Researcher: The target is a LuxR family transcriptional regulator from Gryllotalpicola: MPEPHDDYDLTGRELQILGLLAHGLTAAAIGRYLRISDRTVRKHLENSYRKLHCSDRLVAVDRARAAGLLPKLPIVPPSAEARES

The starting antibody Fv, numbered sequentially along each chain, is: VH: EVQLVESGGGLVQPGGSLRLSCATSGYDFDDLYLHWVRQAPGKGLEWVASIRVVFSMANYNQRFKGRFTISLDKSKRTAYLQMNSLRAEDTAVYYCASLQSSRFDYWGQGTLVTVSS VL: DIQMTQSPSSLSASVGDRVTITCRASQSVYFLGRNSLHWYQQKPGKAPKVLISYASRLQSGVPSRFSGSGSGTDFTLTISSLQPEDFATYYCQHRFSFPYTFGQGTKVEIK

Modelled complex:
Amino acid sequence: MPEPHDDYDLTGRELQILGLLAHGLTAAAIGRYLRISDRTVRKHLENSYRKLHCSDRLVAVDRARAAGLLPKLPIVPPSAEARES
Amino acid sequence: EVQLVESGGGLVQPGGSLRLSCATSGYDFDDLYLHWVRQAPGKGLEWVASIRVVFSMANYNQRFKGRFTISLDKSKRTAYLQMNSLRAEDTAVYYCASLQSSRFDYWGQGTLVTVSS
Amino acid sequence: DIQMTQSPSSLSASVGDRVTITCRASQSVYFLGRNSLHWYQQKPGKAPKVLISYASRLQSGVPSRFSGSGSGTDFTLTISSLQPEDFATYYCQHRFSFPYTFGQGTKVEIK
């Protein structure tokens, strides 16, 4: 029953960004939500791609999910979370 | 530079409960992947549970049959291990560790839990 | 569950000796380009300290006499020239899948 689960040295911020990316947010939207520049978001993504051995956002999200790094339920986008509270 | 300080260990009777704390500093709490690892006297290391702070996503060693639960207080940058229905075999030093990034593999000093009549 | 078996369980050696410790996983711990196998050193009364991550990546601040090798199920920690401060217990660990497990440990003692 155990599925692969490897941390790939991904930080919590990198995982947060990957989760938001999985919901279809752009780098700019992620930056606005996290209160960081989209250049900083792109740097985090670049590091994540290197750690996950990929260069494509869809592959990165798929690999992070396959490695058990993202919640099994969809990550609630920050705007959706804000509407809820 | 991450600092992890465990507390809450002590002597408890079988069937009792304890809550261990792992206070963290020196790093963004949401970036942490925290682990509880225990070591019985003279024995090896055993993984107890982990939590990925950013998602509050916890995983447990099923060997403990749901007796142990991790929780977080993000305002205090602290993780907790609630241990219930304690047994003599739960006697161990309990370590809190950050094992996510090889650059940030940090361990606390450990806190001793003794379960004895 | 993946069981991690270390060999030997203990050894005695002299300063300057080459020491080899092996770790066998009951299933492959290789996934997406990496072996989720890590080596730790523990001295009495102290918390463990990471030496090697992902089978072969030496941690910052760890002396170069330590090295790791292997892939899949079979892994080796080597100390090329044992020093007085290396007398400790060594553990391998996988973080491939839950539950994470450690080997039983290898105690390295002075001869």

Modeller: Every structure and effect here is predicted, and none comes from binding measurements.

Researcher: The first step is VH F55E. In CDR-H2, F55 rests against target L15, Q16, L70, P71 and I75. What is the net effect?

Modeller: A large predicted loss in binding. No reliable pose emerges, probably because a charged carboxylate suits this mostly hydrophobic patch poorly.

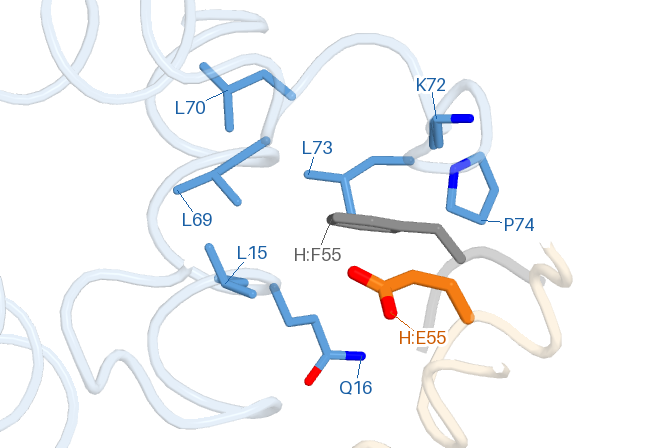
VH F55E near target L15, Q16 and L70, with the old side chain gray, the new one orange and target residues blue. Dashes in these pictures mark polar contacts in a single prediction; the discussion ignores those that don't recur across predictions.

Researcher: VH F55L changes the same ring, alongside VH D30W in CDR-H1, where aspartate grazes target G12. Is this variant worse than the parent sequence?

Modeller: Yes, it is predicted to be worse, and its placement is uncertain. Leucine may cover too little of the patch, or tryptophan may crowd its site; the two cannot be separated.

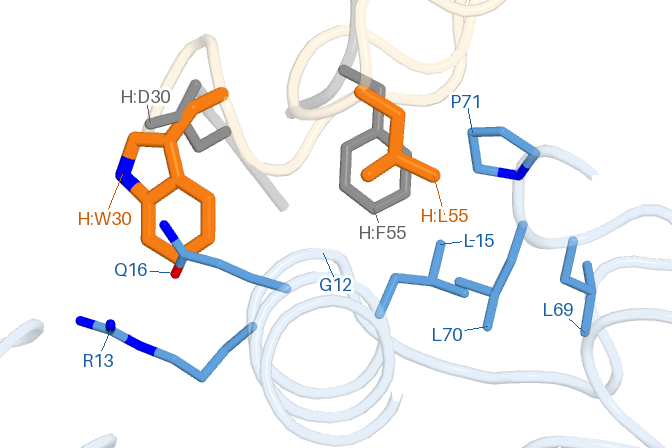
VH D30W and F55L near target G12, L15, Q16 and L70.

Researcher: VL L32 lies against target Y8 and R63, and VL F96 shares a backbone hydrogen bond with target H5. Would L32Y with F96Q be a move backward?

Modeller: No, in the prediction it is more like standing still. Y32 keeps only R63, Q96 retains the bond, which needs no particular side chain, and VH S101 gains a backbone hydrogen bond to target D9.

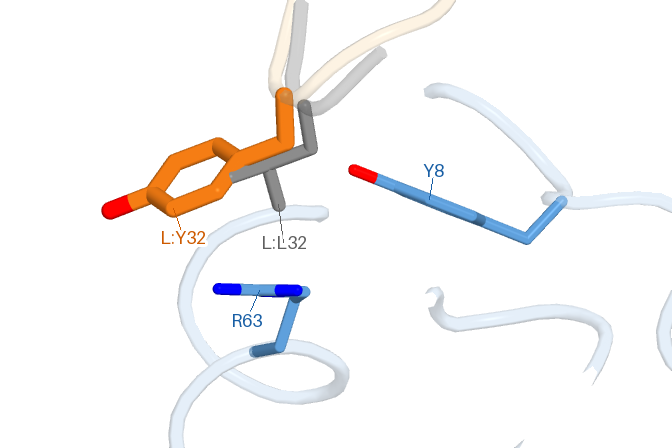
VL L32Y beside target Y8 and R63.

Researcher: Say what VL L32V does, shortening that same CDR-L1 leucine.

Modeller: Nothing notable; the modelled interaction holds. Valine still meets target R63 and exchanges packing on Y8 for a backbone hydrogen bond, suggesting some tolerance of size here.

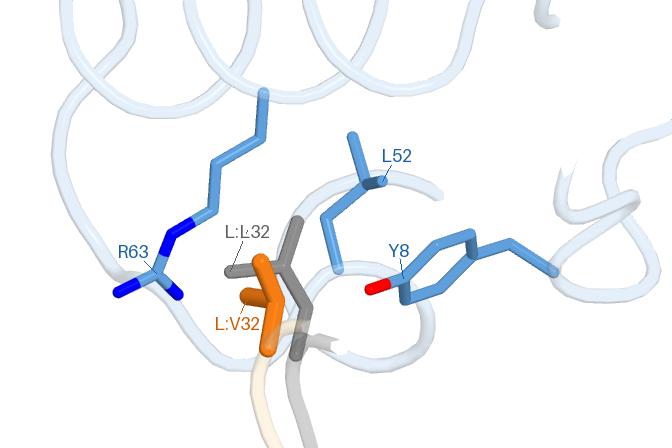
VL L32V with target Y8, L52 and R63.

Researcher: VL F31 touches target P4, Y8, A66 and A67, with a backbone hydrogen bond to Y8. VL R95 forms a salt bridge with target D7. What is your estimate for F31M with R95H?

Modeller: The pair likely maintains predicted binding. M31 keeps only P4, and H95 just brushes target H5 and D6. A new salt bridge from VL R34 to D6 may offset the losses.

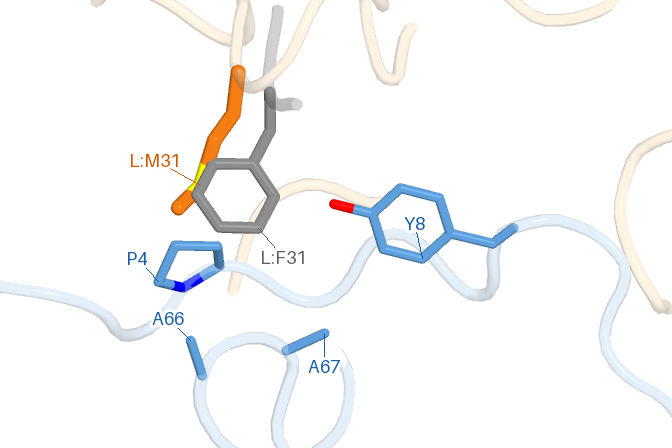
VL F31M with target P4, Y8, A66 and A67.

Researcher: Is replacing that phenylalanine alone, with VL F31L, harmful or helpful?

Modeller: Neither; it is computed as roughly neutral. Leucine retains target P4 and the backbone bond to Y8, so the ring's wider contacts seem dispensable.

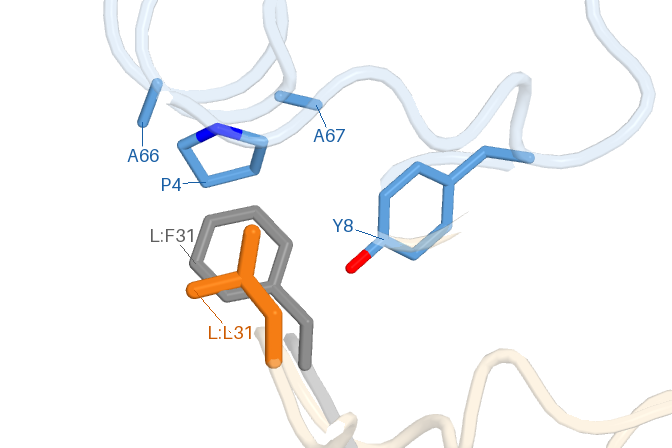
VL F31L with target P4, Y8, A66 and A67.

Researcher: VH R52 leans on target L15, and VL F98 on target H5. What is the net effect of R52G with F98E?

Modeller: A large loss in predicted binding, with no trustworthy pose. Stripping away arginine could leave a gap, while glutamate replaces a ring with negative charge near an acidic target loop. Either could be responsible.

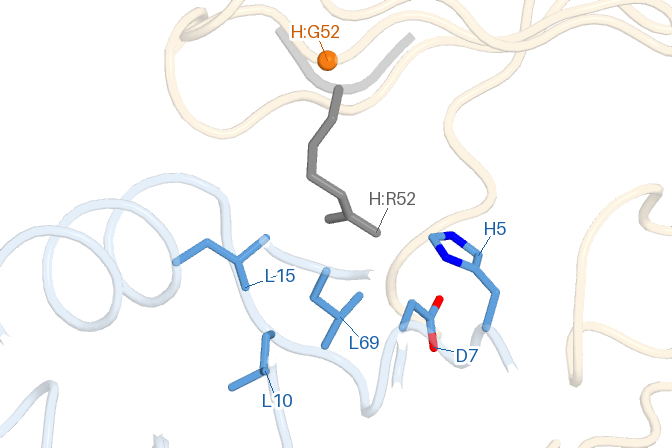
VH R52G, overlaid on the earlier design's pose, near target D7, L10 and L15.

Researcher: VL F96G removes a CDR-L3 side chain at a position that holds target H5 only through its backbone. Is this variant worse?

Modeller: No, it is predicted to be better and becomes the parent sequence. G96 has no stable target contact in this pose. VL F31 leaves target A66 and A67, while VL L32 trades R63 for A67. These shifts do not explain the gain, though glycine may let the loop settle more comfortably.

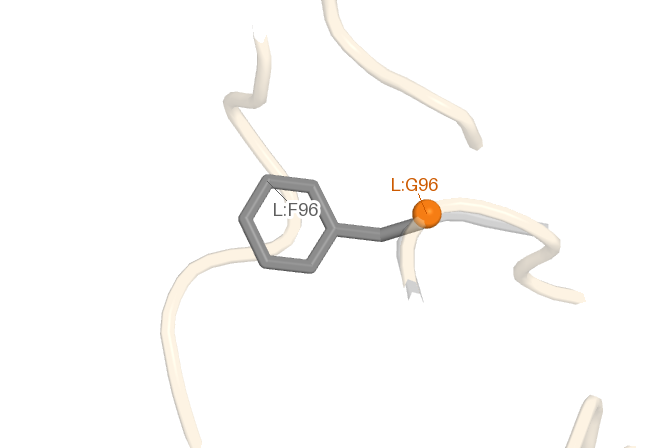
VL F96G, with the old binder overlaid on the new pose and no target residue close enough to draw.

Researcher: VH Y33 makes no lasting target contact, and VH S102 in CDR-H3 hydrogen-bonds to target D9. Would Y33K with S102V set the binder back?

Modeller: No, the prediction moves it forward, and both replacements join the parent sequence. K33 packs against target D7 and forms a salt bridge with it, and VH R52 now bridges to D7 too. V102 meets D9 through packing and a backbone hydrogen bond. Charge pairing plausibly helps, but neither replacement is tested alone.

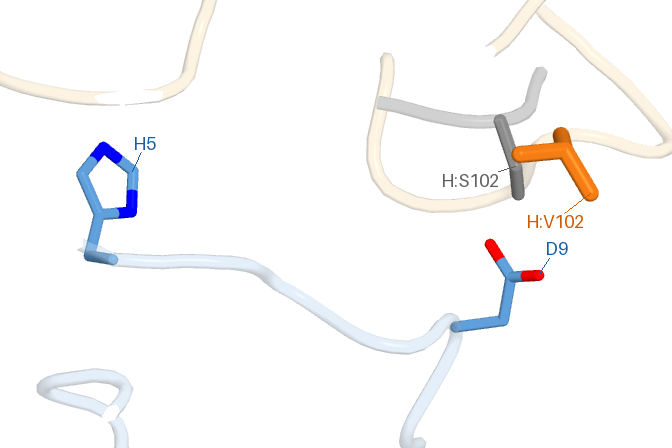
VH S102V with target H5 and D9.

Researcher: VH F55 now covers target L15, Q16, L70 and P71, and VH M57 shares the last two. Say what F55M with M57Y does.

Modeller: It greatly loosens the modelled interaction, leaving no dependable pose. Flexible methionine may be a poor substitute for a flat ring, though tyrosine could also be too bulky at 57.

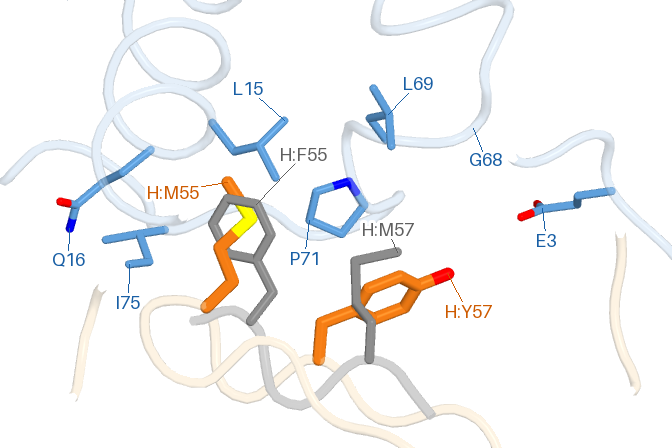
VH F55M and M57Y near target L15, Q16, P71 and I75.

Researcher: VL S97 sits against target P2. Does S97P improve, impair or maintain binding?

Modeller: It likely impairs it, severely in the prediction. Proline has no steady contact, VL F31 and L32 lose target P4, and VL R95 loses its backbone hydrogen bond to H5, although L32 gains A66. Proline's rigid backbone may distort CDR-L3.

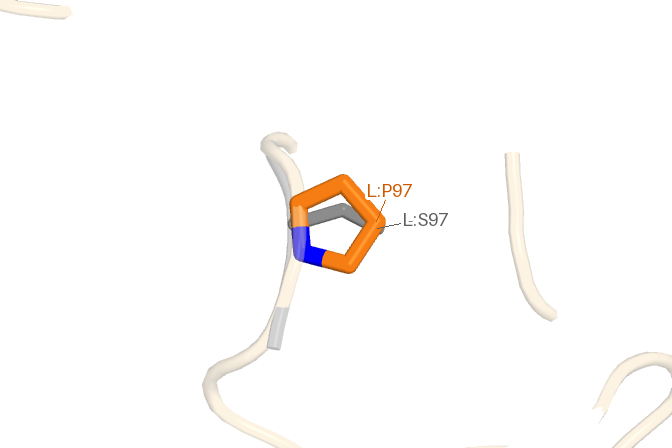
VL S97P, with the old binder overlaid on the new pose and no target residue near enough to show.

Researcher: In the current parent sequence, VL G96 does make a backbone hydrogen bond with target H5. Is G96L harmful or helpful?

Modeller: Very harmful, as modelled. That bond disappears, VL L32 loses target P4 and H5, and VH V102 stops packing on D9. Contacts regained by VH F55 and VL F31 do not compensate. Since glycine also beats phenylalanine, the loop probably benefits from flexibility or room here.

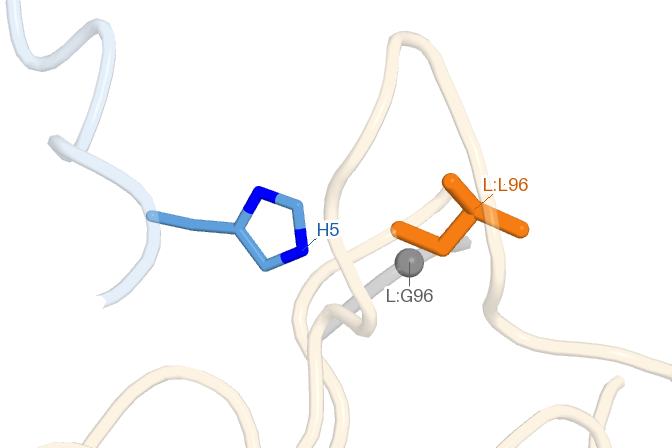
VL G96L beside target H5.

Researcher: VH S101 only skims target D9. What is the net effect of S101I?

Modeller: A predicted net gain, so it enters the parent sequence. Isoleucine also just skims D9, but VH D31 recovers a backbone hydrogen bond with target G12. The benefit may be indirect, perhaps through a steadier CDR-H3.

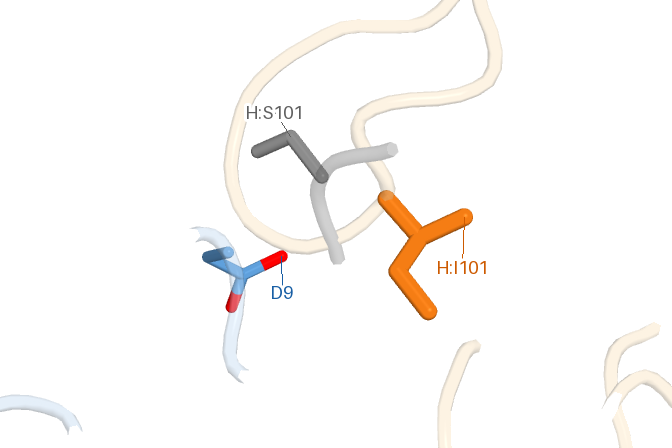
VH S101I beside target D9.

Researcher: With that replacement in place, VL S97 still touches target P2. Is S97P worse than this parent sequence?

Modeller: Yes, it is predicted to be worse, by a smaller margin than before. Proline keeps P2, but VL L32 loses target H5, VL R34 loses packing on D6, and the VL R95 bond to H5 breaks again. That repetition supports a backbone explanation.

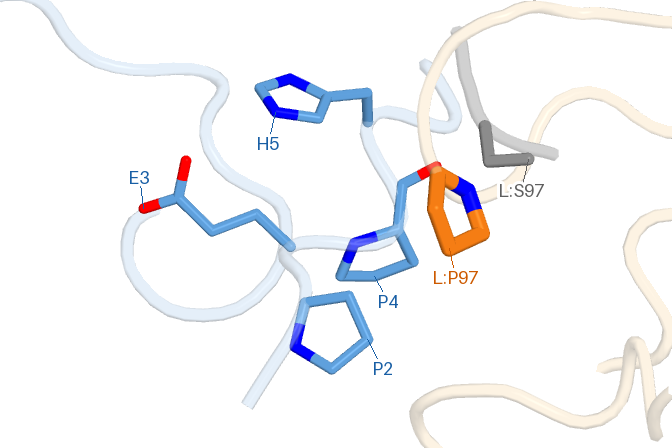
VL S97P with target P2, E3, P4 and H5.

Researcher: VL F98 packs against target H5. Would F98L be a move backward?

Modeller: Yes, expected binding worsens. Leucine still touches H5, but VL L32 loses it and VL R34 loses D6, salt bridge included. New hydrogen bonds from VH R52, VH N59 and VL F31 do not make up the difference. An aromatic face may position the histidine better.

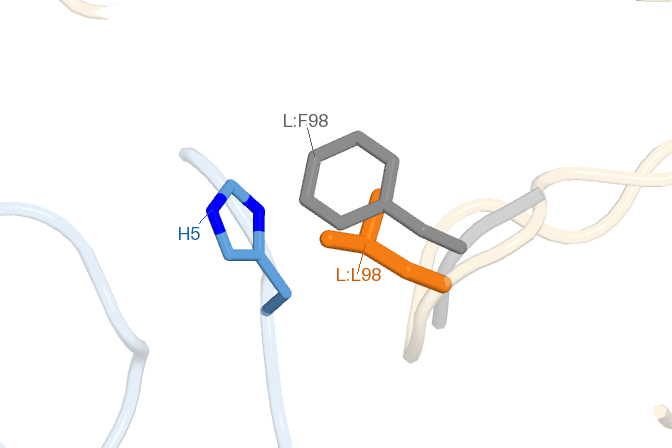
VL F98L beside target H5.

Researcher: VH K33 has both packing and a salt bridge with target D7. Say what K33R does.

Modeller: It sharply loosens the predicted interaction. The salt bridge survives, but packing on D7 goes, as do VL R34's packing on target D6 and the backbone bonds from VH D31 to G12 and VL R95 to H5. The broader guanidinium group probably fits poorly despite having the same charge.

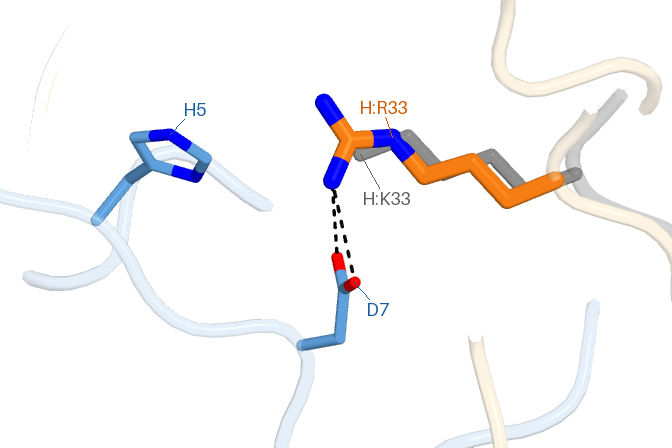
VH K33R with target H5 and D7.

Researcher: Which design is best overall?

Modeller: The one carrying VL F96G with VH Y33K, S101I and S102V. It has a confidently modelled interface and is predicted to bind far better than the start: VH: EVQLVESGGGLVQPGGSLRLSCATSGYDFDDLKLHWVRQAPGKGLEWVASIRVVFSMANYNQRFKGRFTISLDKSKRTAYLQMNSLRAEDTAVYYCASLQIVRFDYWGQGTLVTVSS VL: DIQMTQSPSSLSASVGDRVTITCRASQSVYFLGRNSLHWYQQKPGKAPKVLISYASRLQSGVPSRFSGSGSGTDFTLTISSLQPEDFATYYCQHRGSFPYTFGQGTKVEIK

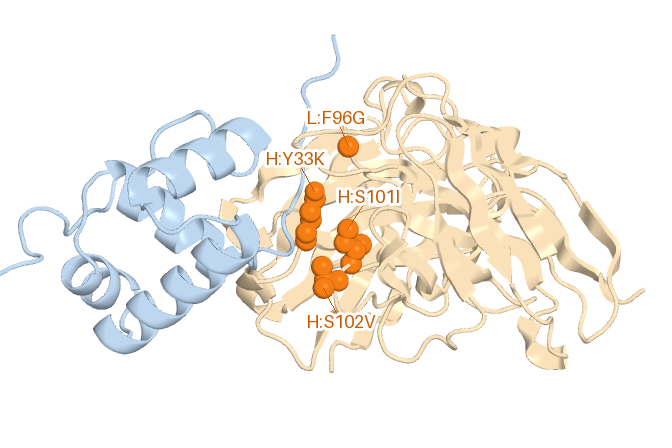
The final complex, with the target pale blue, the binder pale orange and side chains that differ from the start as orange spheres.

Researcher: What does this target want from a binder?

Modeller: The predictions favor phenylalanine at VH 55 over the target's L15, Q16, L70 and P71 patch, with VH V54 and M57 alongside and VH D31 bonding to the backbone of G12 and R13. The target's acidic loop suits positive side chains: VH K33 and R52 at D7, and VL R34 at D6. Around target H5, they favor an aromatic ring at VL 98 and glycine at VL 96, with CDR-L3 making backbone hydrogen bonds. Isoleucine and valine suit VH 101 and 102, while VL 31 and 32 tolerate several hydrophobic shapes.

They argue against glutamate at VH 55, arginine at VH 33, proline at VL 97, and leucine at VL 96 or 98. Keeping a residue's charge or hydrophobicity is not enough when its new shape disturbs neighboring contacts.